Engineer: The surface this nanobody covers is a patch of strands and neighbouring loops on a KOW domain-containing protein from Gammaproteobacteria.

Target: MEKEFYEGNRSKTMPFVINDTVEITFGPAEGKLAVVISIDPNELSMSYLVEQGDGSGDLVIEAKHLKLI

Starting nanobody: QVQLQESGGGLVQSGGSLRLSCAASRNFSFRYEAGWYRQAPGNQRELVASITGSGRTNYVDSVKGRFTISRDIAENTVYLQMNSLNPEDTAVYYCKGFDVENGRLYFYWGKGTQVTVSS

Numbering is sequential along each chain. What touches what?

Analyst: The binder's CDR3 lies across target Thr21, Leu33, Val35, Gly53, Asp54 and Ile69. CDR1 meets target Lys32 and Leu33, CDR2 reaches the stretch from Pro28 to Lys32, and framework Tyr37 contacts Asp54. Every structure and effect here is computed, and none has been confirmed by experiment.

Engineer: In CDR3, the binder's Phe98 packs against target Leu33, Gly53 and Asp54. Does phenylalanine 98 to methionine leave affinity intact?

Analyst: No, predicted affinity actually rises sharply, and this becomes the working design. Met98 touches the same residues, so the contacts don't explain the gain, though a flexible chain may settle more easily than a ring.

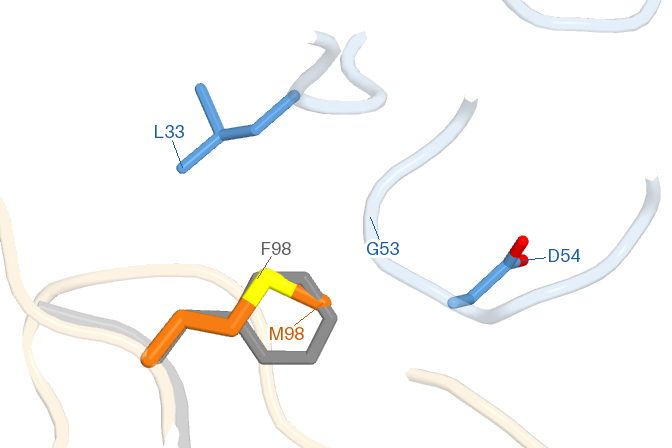
Phenylalanine 98 to methionine beside target Leu33, Gly53 and Asp54, with the old side chain gray, the new one orange and the target blue. The close-ups each come from a single predicted structure, whose polar contacts are dashed; the text follows the consensus of the predictions, so the two can differ.

Engineer: Binder Leu105, also in CDR3, rests on target Thr21, Leu33 and Val35, with a backbone hydrogen bond to Thr21. Leucine 105 to arginine: keep or toss?

Analyst: Toss; predicted binding is far worse. No reliable bound structure emerges, probably because a long, charged side chain suits this largely hydrophobic patch poorly.

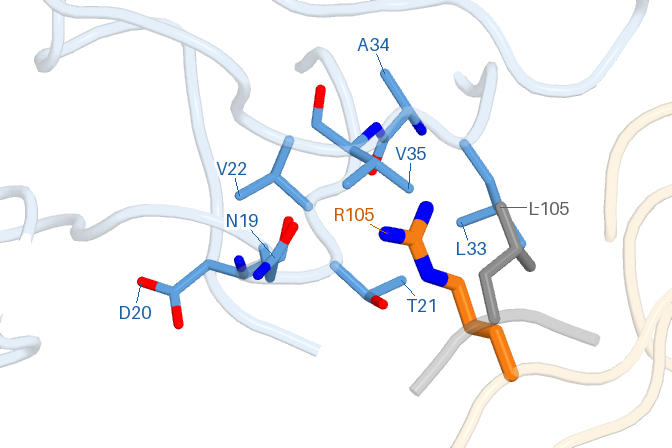
Leucine 105 to arginine, overlaid on the earlier pose, near target Thr21, Leu33 and Val35.

Engineer: The binder's Thr52 in CDR2 sits against target Gly31. What does threonine 52 to asparagine do to recognition?

Analyst: Modelled recognition suffers badly, and the binder has no dependable placement, so Thr52 stays. Glycine lets a neighbour approach the backbone closely, and threonine's compact, branched shape may fit there better than an amide.

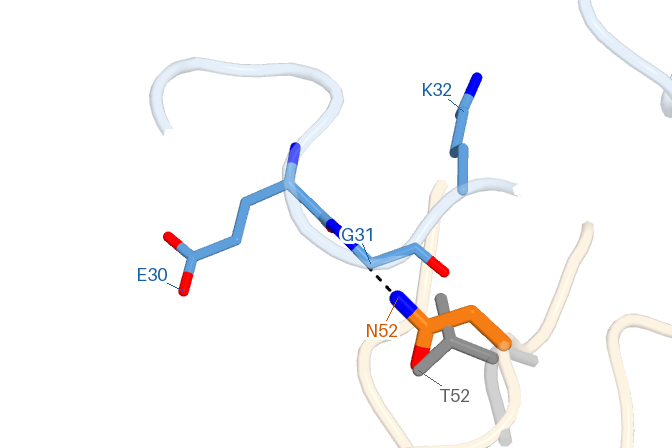
Threonine 52 to asparagine near target Glu30, Gly31 and Lys32.

Engineer: In CDR1, binder Tyr32 leans on target Leu33. How does the tyrosine 32 to arginine mutant compare with the working design?

Analyst: It comes out ahead in predicted affinity, so we carry Arg32 forward. It still leans on Leu33, presumably through its hydrocarbon stem. The positive charge might suit this acidic target, but no new contact accounts for the improvement.

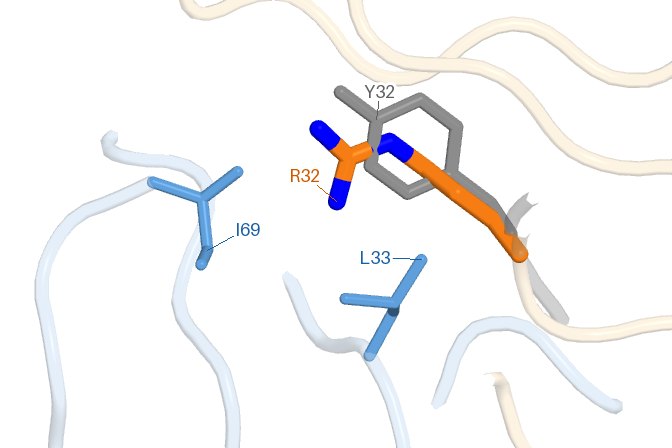
Tyrosine 32 to arginine with target Leu33 and Ile69.

Engineer: Back to binder Thr52, against target Gly31. Does threonine 52 to arginine preserve affinity?

Analyst: No, computed affinity drops, and threonine remains. Arg52 hydrogen-bonds to the backbone of target Pro28 and Glu30 and packs against Ala29, Gly31 and Lys32. However, its charge lies near that of Lys32, and binder Asn58 loses its contact with that lysine. Those costs seem to outweigh the added bonds.

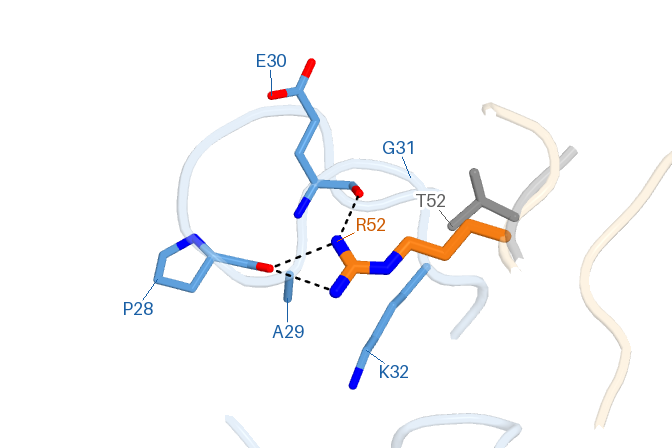
Threonine 52 to arginine along target Pro28 through Lys32.

Engineer: The binder's Glu33 in CDR1 packs against target Lys32 and hydrogen-bonds to the Leu33 backbone, close to the like charge of Asp54. Glutamate 33 to tyrosine: keep or toss?

Analyst: Toss; binding is expected to worsen greatly, and the complex no longer forms convincingly. Tyrosine removes the like charge, but its ring may be too bulky to preserve the backbone bond.

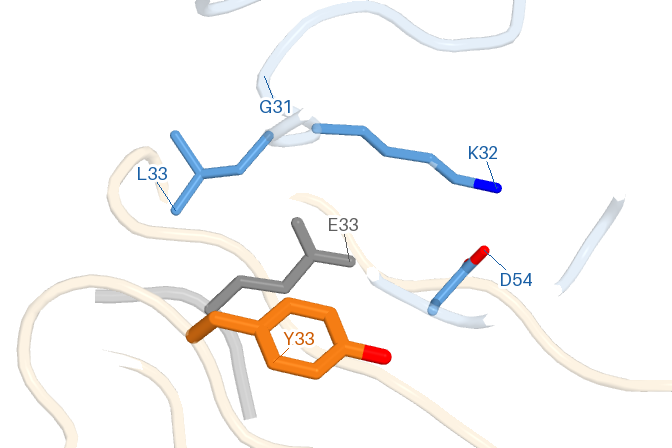
Glutamate 33 to tyrosine, overlaid on the earlier pose, near target Lys32, Leu33 and Asp54.

Engineer: Next is glutamate 33 to aspartate with asparagine 58 to tyrosine. Binder Glu33 has the contacts just described, and Asn58 in CDR2 touches target Lys32. How does recognition respond?

Analyst: Predicted recognition improves, and both substitutions join the working design. The shorter Asp33 keeps the bond to the target's Leu33 backbone and packs on that residue, without the close approach to Asp54. Tyr58 lies against target Ala29 and Lys32 and bonds to the Glu30 backbone. Elsewhere, binder Ser50 gains packing and a hydrogen bond with Asp54, while Met98 leaves Leu33. Either substitution, or both, could be responsible.

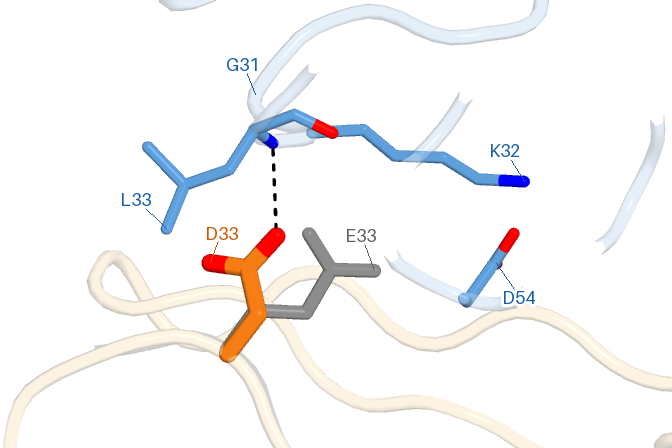
Glutamate 33 to aspartate near target Lys32, Leu33 and Asp54.

Engineer: Binder Asp33 now holds target Leu33, while Arg104 in CDR3 only grazes Asn19 and Thr21. How does aspartate 33 to tryptophan with arginine 104 to serine compare?

Analyst: It falls far short of the working design in predicted affinity, with no trustworthy docking. I suspect tryptophan, given how tyrosine fares there, but the pair doesn't separate the effects.

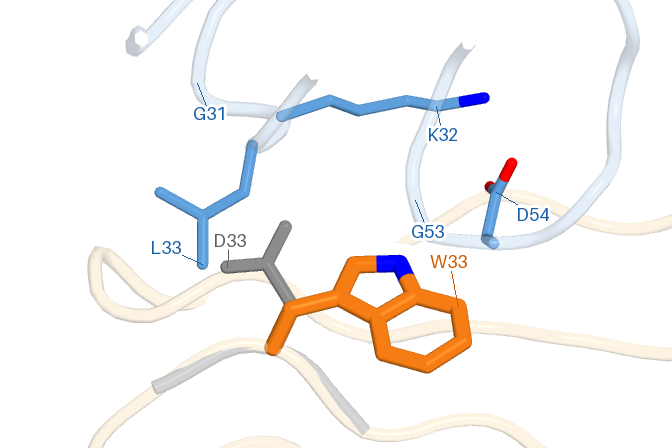
Aspartate 33 to tryptophan, overlaid on the earlier pose, near target Lys32, Leu33 and Asp54.

Engineer: With binder Asp33 on target Leu33, and Thr52 now against both Gly31 and Lys32, does affinity survive aspartate 33 to serine plus threonine 52 to arginine?

Analyst: No, modelled affinity falls steeply and the binding position becomes uncertain, so neither is kept. Arg52 is already unfavorable alone, and serine may be too short for the backbone bond, though its share is unknown.

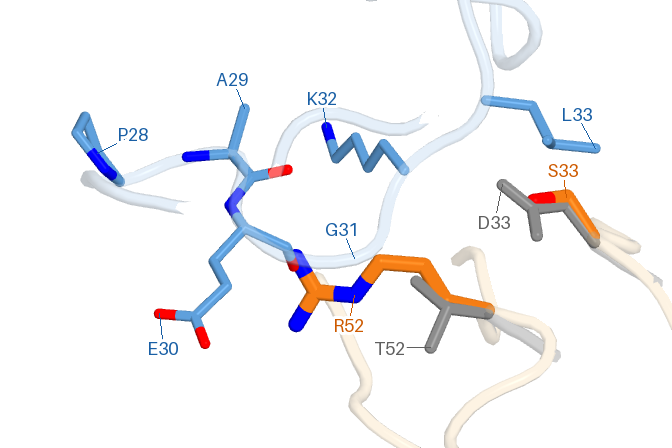
Aspartate 33 to serine and threonine 52 to arginine, overlaid on the earlier pose, along target Pro28 through Leu33.

Engineer: The binder's Ser50 in CDR2 packs against and bonds to target Asp54, and Phe107 in CDR3 covers Gly53. Serine 50 to threonine with phenylalanine 107 to tyrosine: keep or toss?

Analyst: Toss; computed binding is much worse, without a credible complex. The additions are merely a methyl and a hydroxyl, which suggests that at least one site has little room to spare.

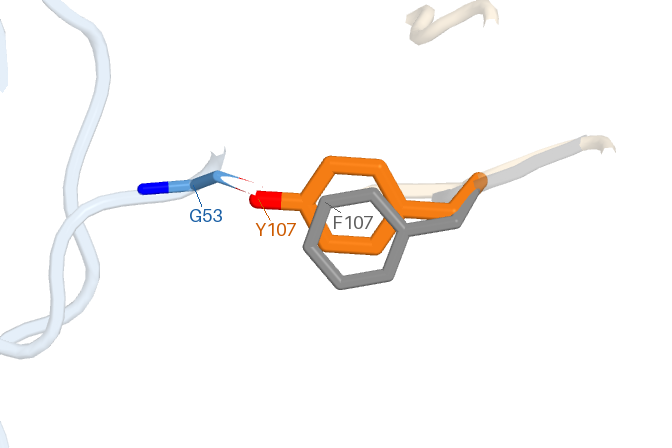
Phenylalanine 107 to tyrosine, overlaid on the earlier pose, beside target Gly53.

Engineer: Binder Tyr58 contacts target Ala29, Lys32 and the Glu30 backbone. How does tyrosine 58 to glycine affect recognition?

Analyst: Recognition suffers in the prediction, so tyrosine stays. Gly58 makes no lasting contact, and binder Ser50 loses its hold on target Asp54. The ring therefore seems to contribute directly and may also steady neighbouring parts of CDR2.

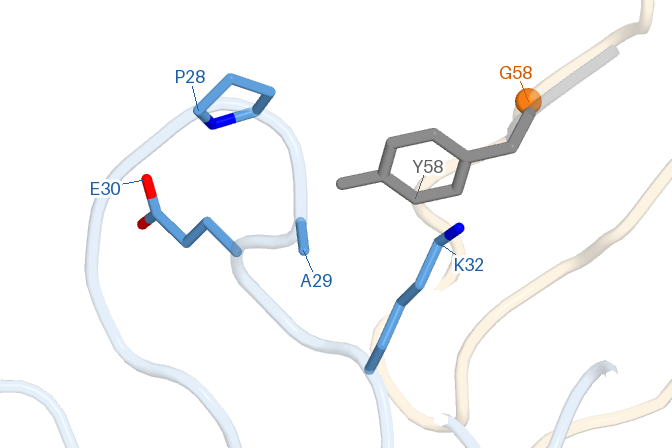
Tyrosine 58 to glycine near target Ala29, Glu30 and Lys32.

Engineer: Binder Met98 currently rests on target Gly53 and Asp54. Where does the reversal, methionine 98 to phenylalanine, stand against the working design?

Analyst: It matches it closely in predicted affinity, and we retain methionine. Phe98 touches those residues and reaches Leu33 as well. Methionine's earlier advantage apparently depends on the surrounding residues, which have since changed.

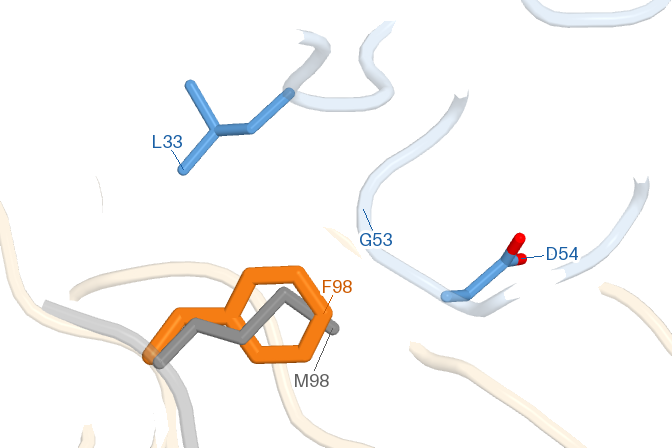
Methionine 98 to phenylalanine beside target Leu33, Gly53 and Asp54.

Engineer: The binder's Leu105 lies on target Leu33 and Val35, its backbone bonded to Thr21. Does leucine 105 to phenylalanine leave affinity intact?

Analyst: No, expected affinity drops heavily, so leucine remains. Phe105 keeps those contacts and adds packing on target Thr21 and Gly53, so nothing visibly lost explains it. Taken with arginine, this suggests the site needs leucine's size and shape as well as its hydrophobicity.

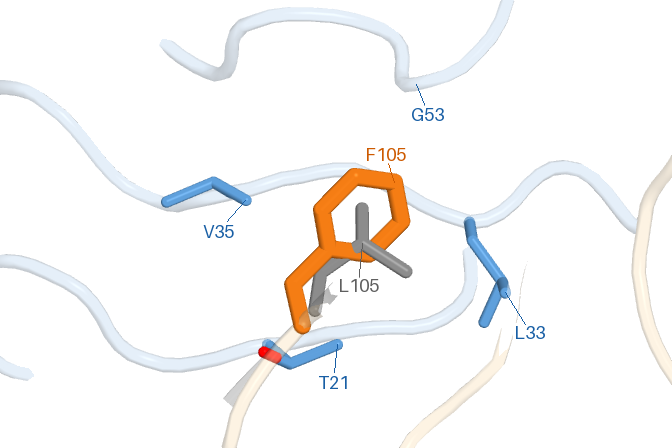
Leucine 105 to phenylalanine among target Thr21, Leu33, Val35 and Gly53.

Engineer: Binder Thr52 meets target Gly31 and Lys32, and Met98 meets Gly53 and Asp54. Threonine 52 to serine with methionine 98 to glutamate: keep or toss?

Analyst: Toss; predicted binding deteriorates sharply, and no bound arrangement is reliable. Glutamate would put a negative charge beside target Asp54, while serine gives up threonine's methyl group. Either could hurt.

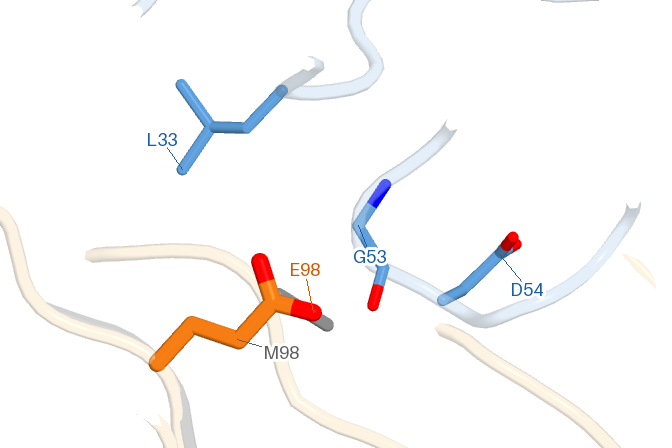
Methionine 98 to glutamate, overlaid on the earlier pose, near target Leu33, Gly53 and Asp54.

Engineer: Binder Arg104 just brushes target Asn19 and Thr21. What is the effect of arginine 104 to glutamine on recognition?

Analyst: Modelled recognition looks essentially the same, and Arg104 stays. Gln104 only skims Thr21, so this position seems peripheral and its charge dispensable. That adds to the suspicion of tryptophan in the earlier pair.

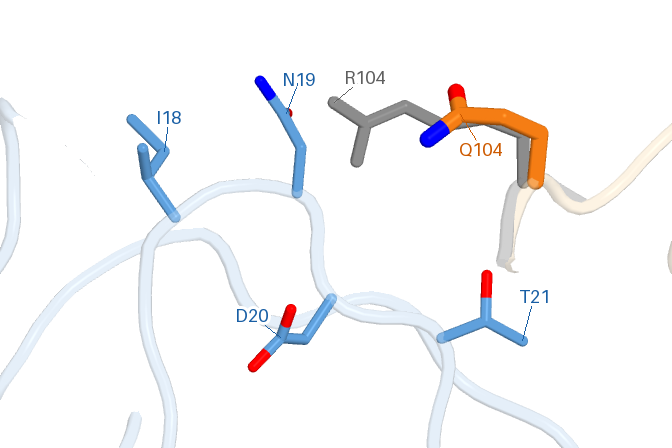
Arginine 104 to glutamine near target Asn19 and Thr21.

Engineer: The binder's Ser50 sits against target Asp54 and hydrogen-bonds to it. How does the serine 50 to lysine mutant compare?

Analyst: It falls well short of the working design, with far weaker predicted binding and no settled placement. Lysine could in principle pair with Asp54, but it is probably too long for the space, and target Lys32 is nearby.

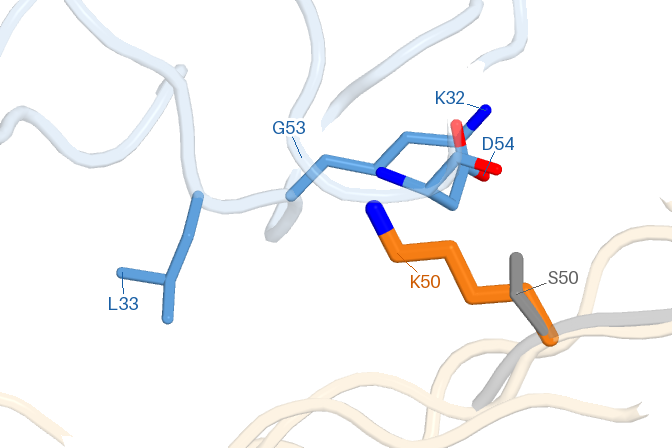
Serine 50 to lysine, overlaid on the earlier pose, near target Lys32 and Asp54.

Engineer: Which design comes out best overall?

Analyst: The one combining tyrosine 32 to arginine, glutamate 33 to aspartate, asparagine 58 to tyrosine and phenylalanine 98 to methionine. Its interface is confidently modelled, and its predicted binding is far better than the starting nanobody's.

Final nanobody: QVQLQESGGGLVQSGGSLRLSCAASRNFSFRRDAGWYRQAPGNQRELVASITGSGRTYYVDSVKGRFTISRDIAENTVYLQMNSLNPEDTAVYYCKGMDVENGRLYFYWGKGTQVTVSS

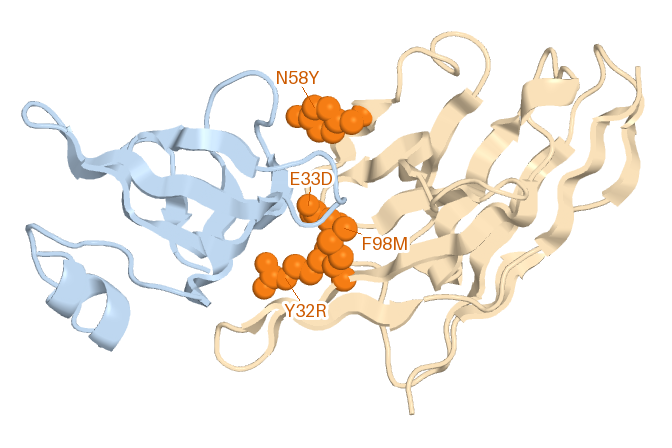
The whole final complex, with the target pale blue, the binder pale orange and the changed side chains as orange spheres.

Engineer: What does this target want from a binder?

Analyst: The predictions favor close-fitting side chains and hydrogen bonds to the target's backbone. In CDR3, they favor leucine at 105 over target Leu33 and Val35, and methionine or phenylalanine at 98 over Gly53 and Asp54, while 104 tolerates glutamine. In CDR1, they favor arginine at 32 and a small acid at 33, both against target Leu33. In CDR2, they favor serine at 50 for target Asp54, threonine at 52 against Gly31, and tyrosine at 58 across Ala29 to Lys32.

Binder Tyr37, Lys96, Val100, Gly103 and Phe107 also support the modelled interface, though none is varied alone. The predictions argue against aromatic bulk at binder position 33, arginine or phenylalanine at 105, asparagine or arginine at 52, lysine at 50 and stripping the side chain from 58, even where a substitution offers extra contacts.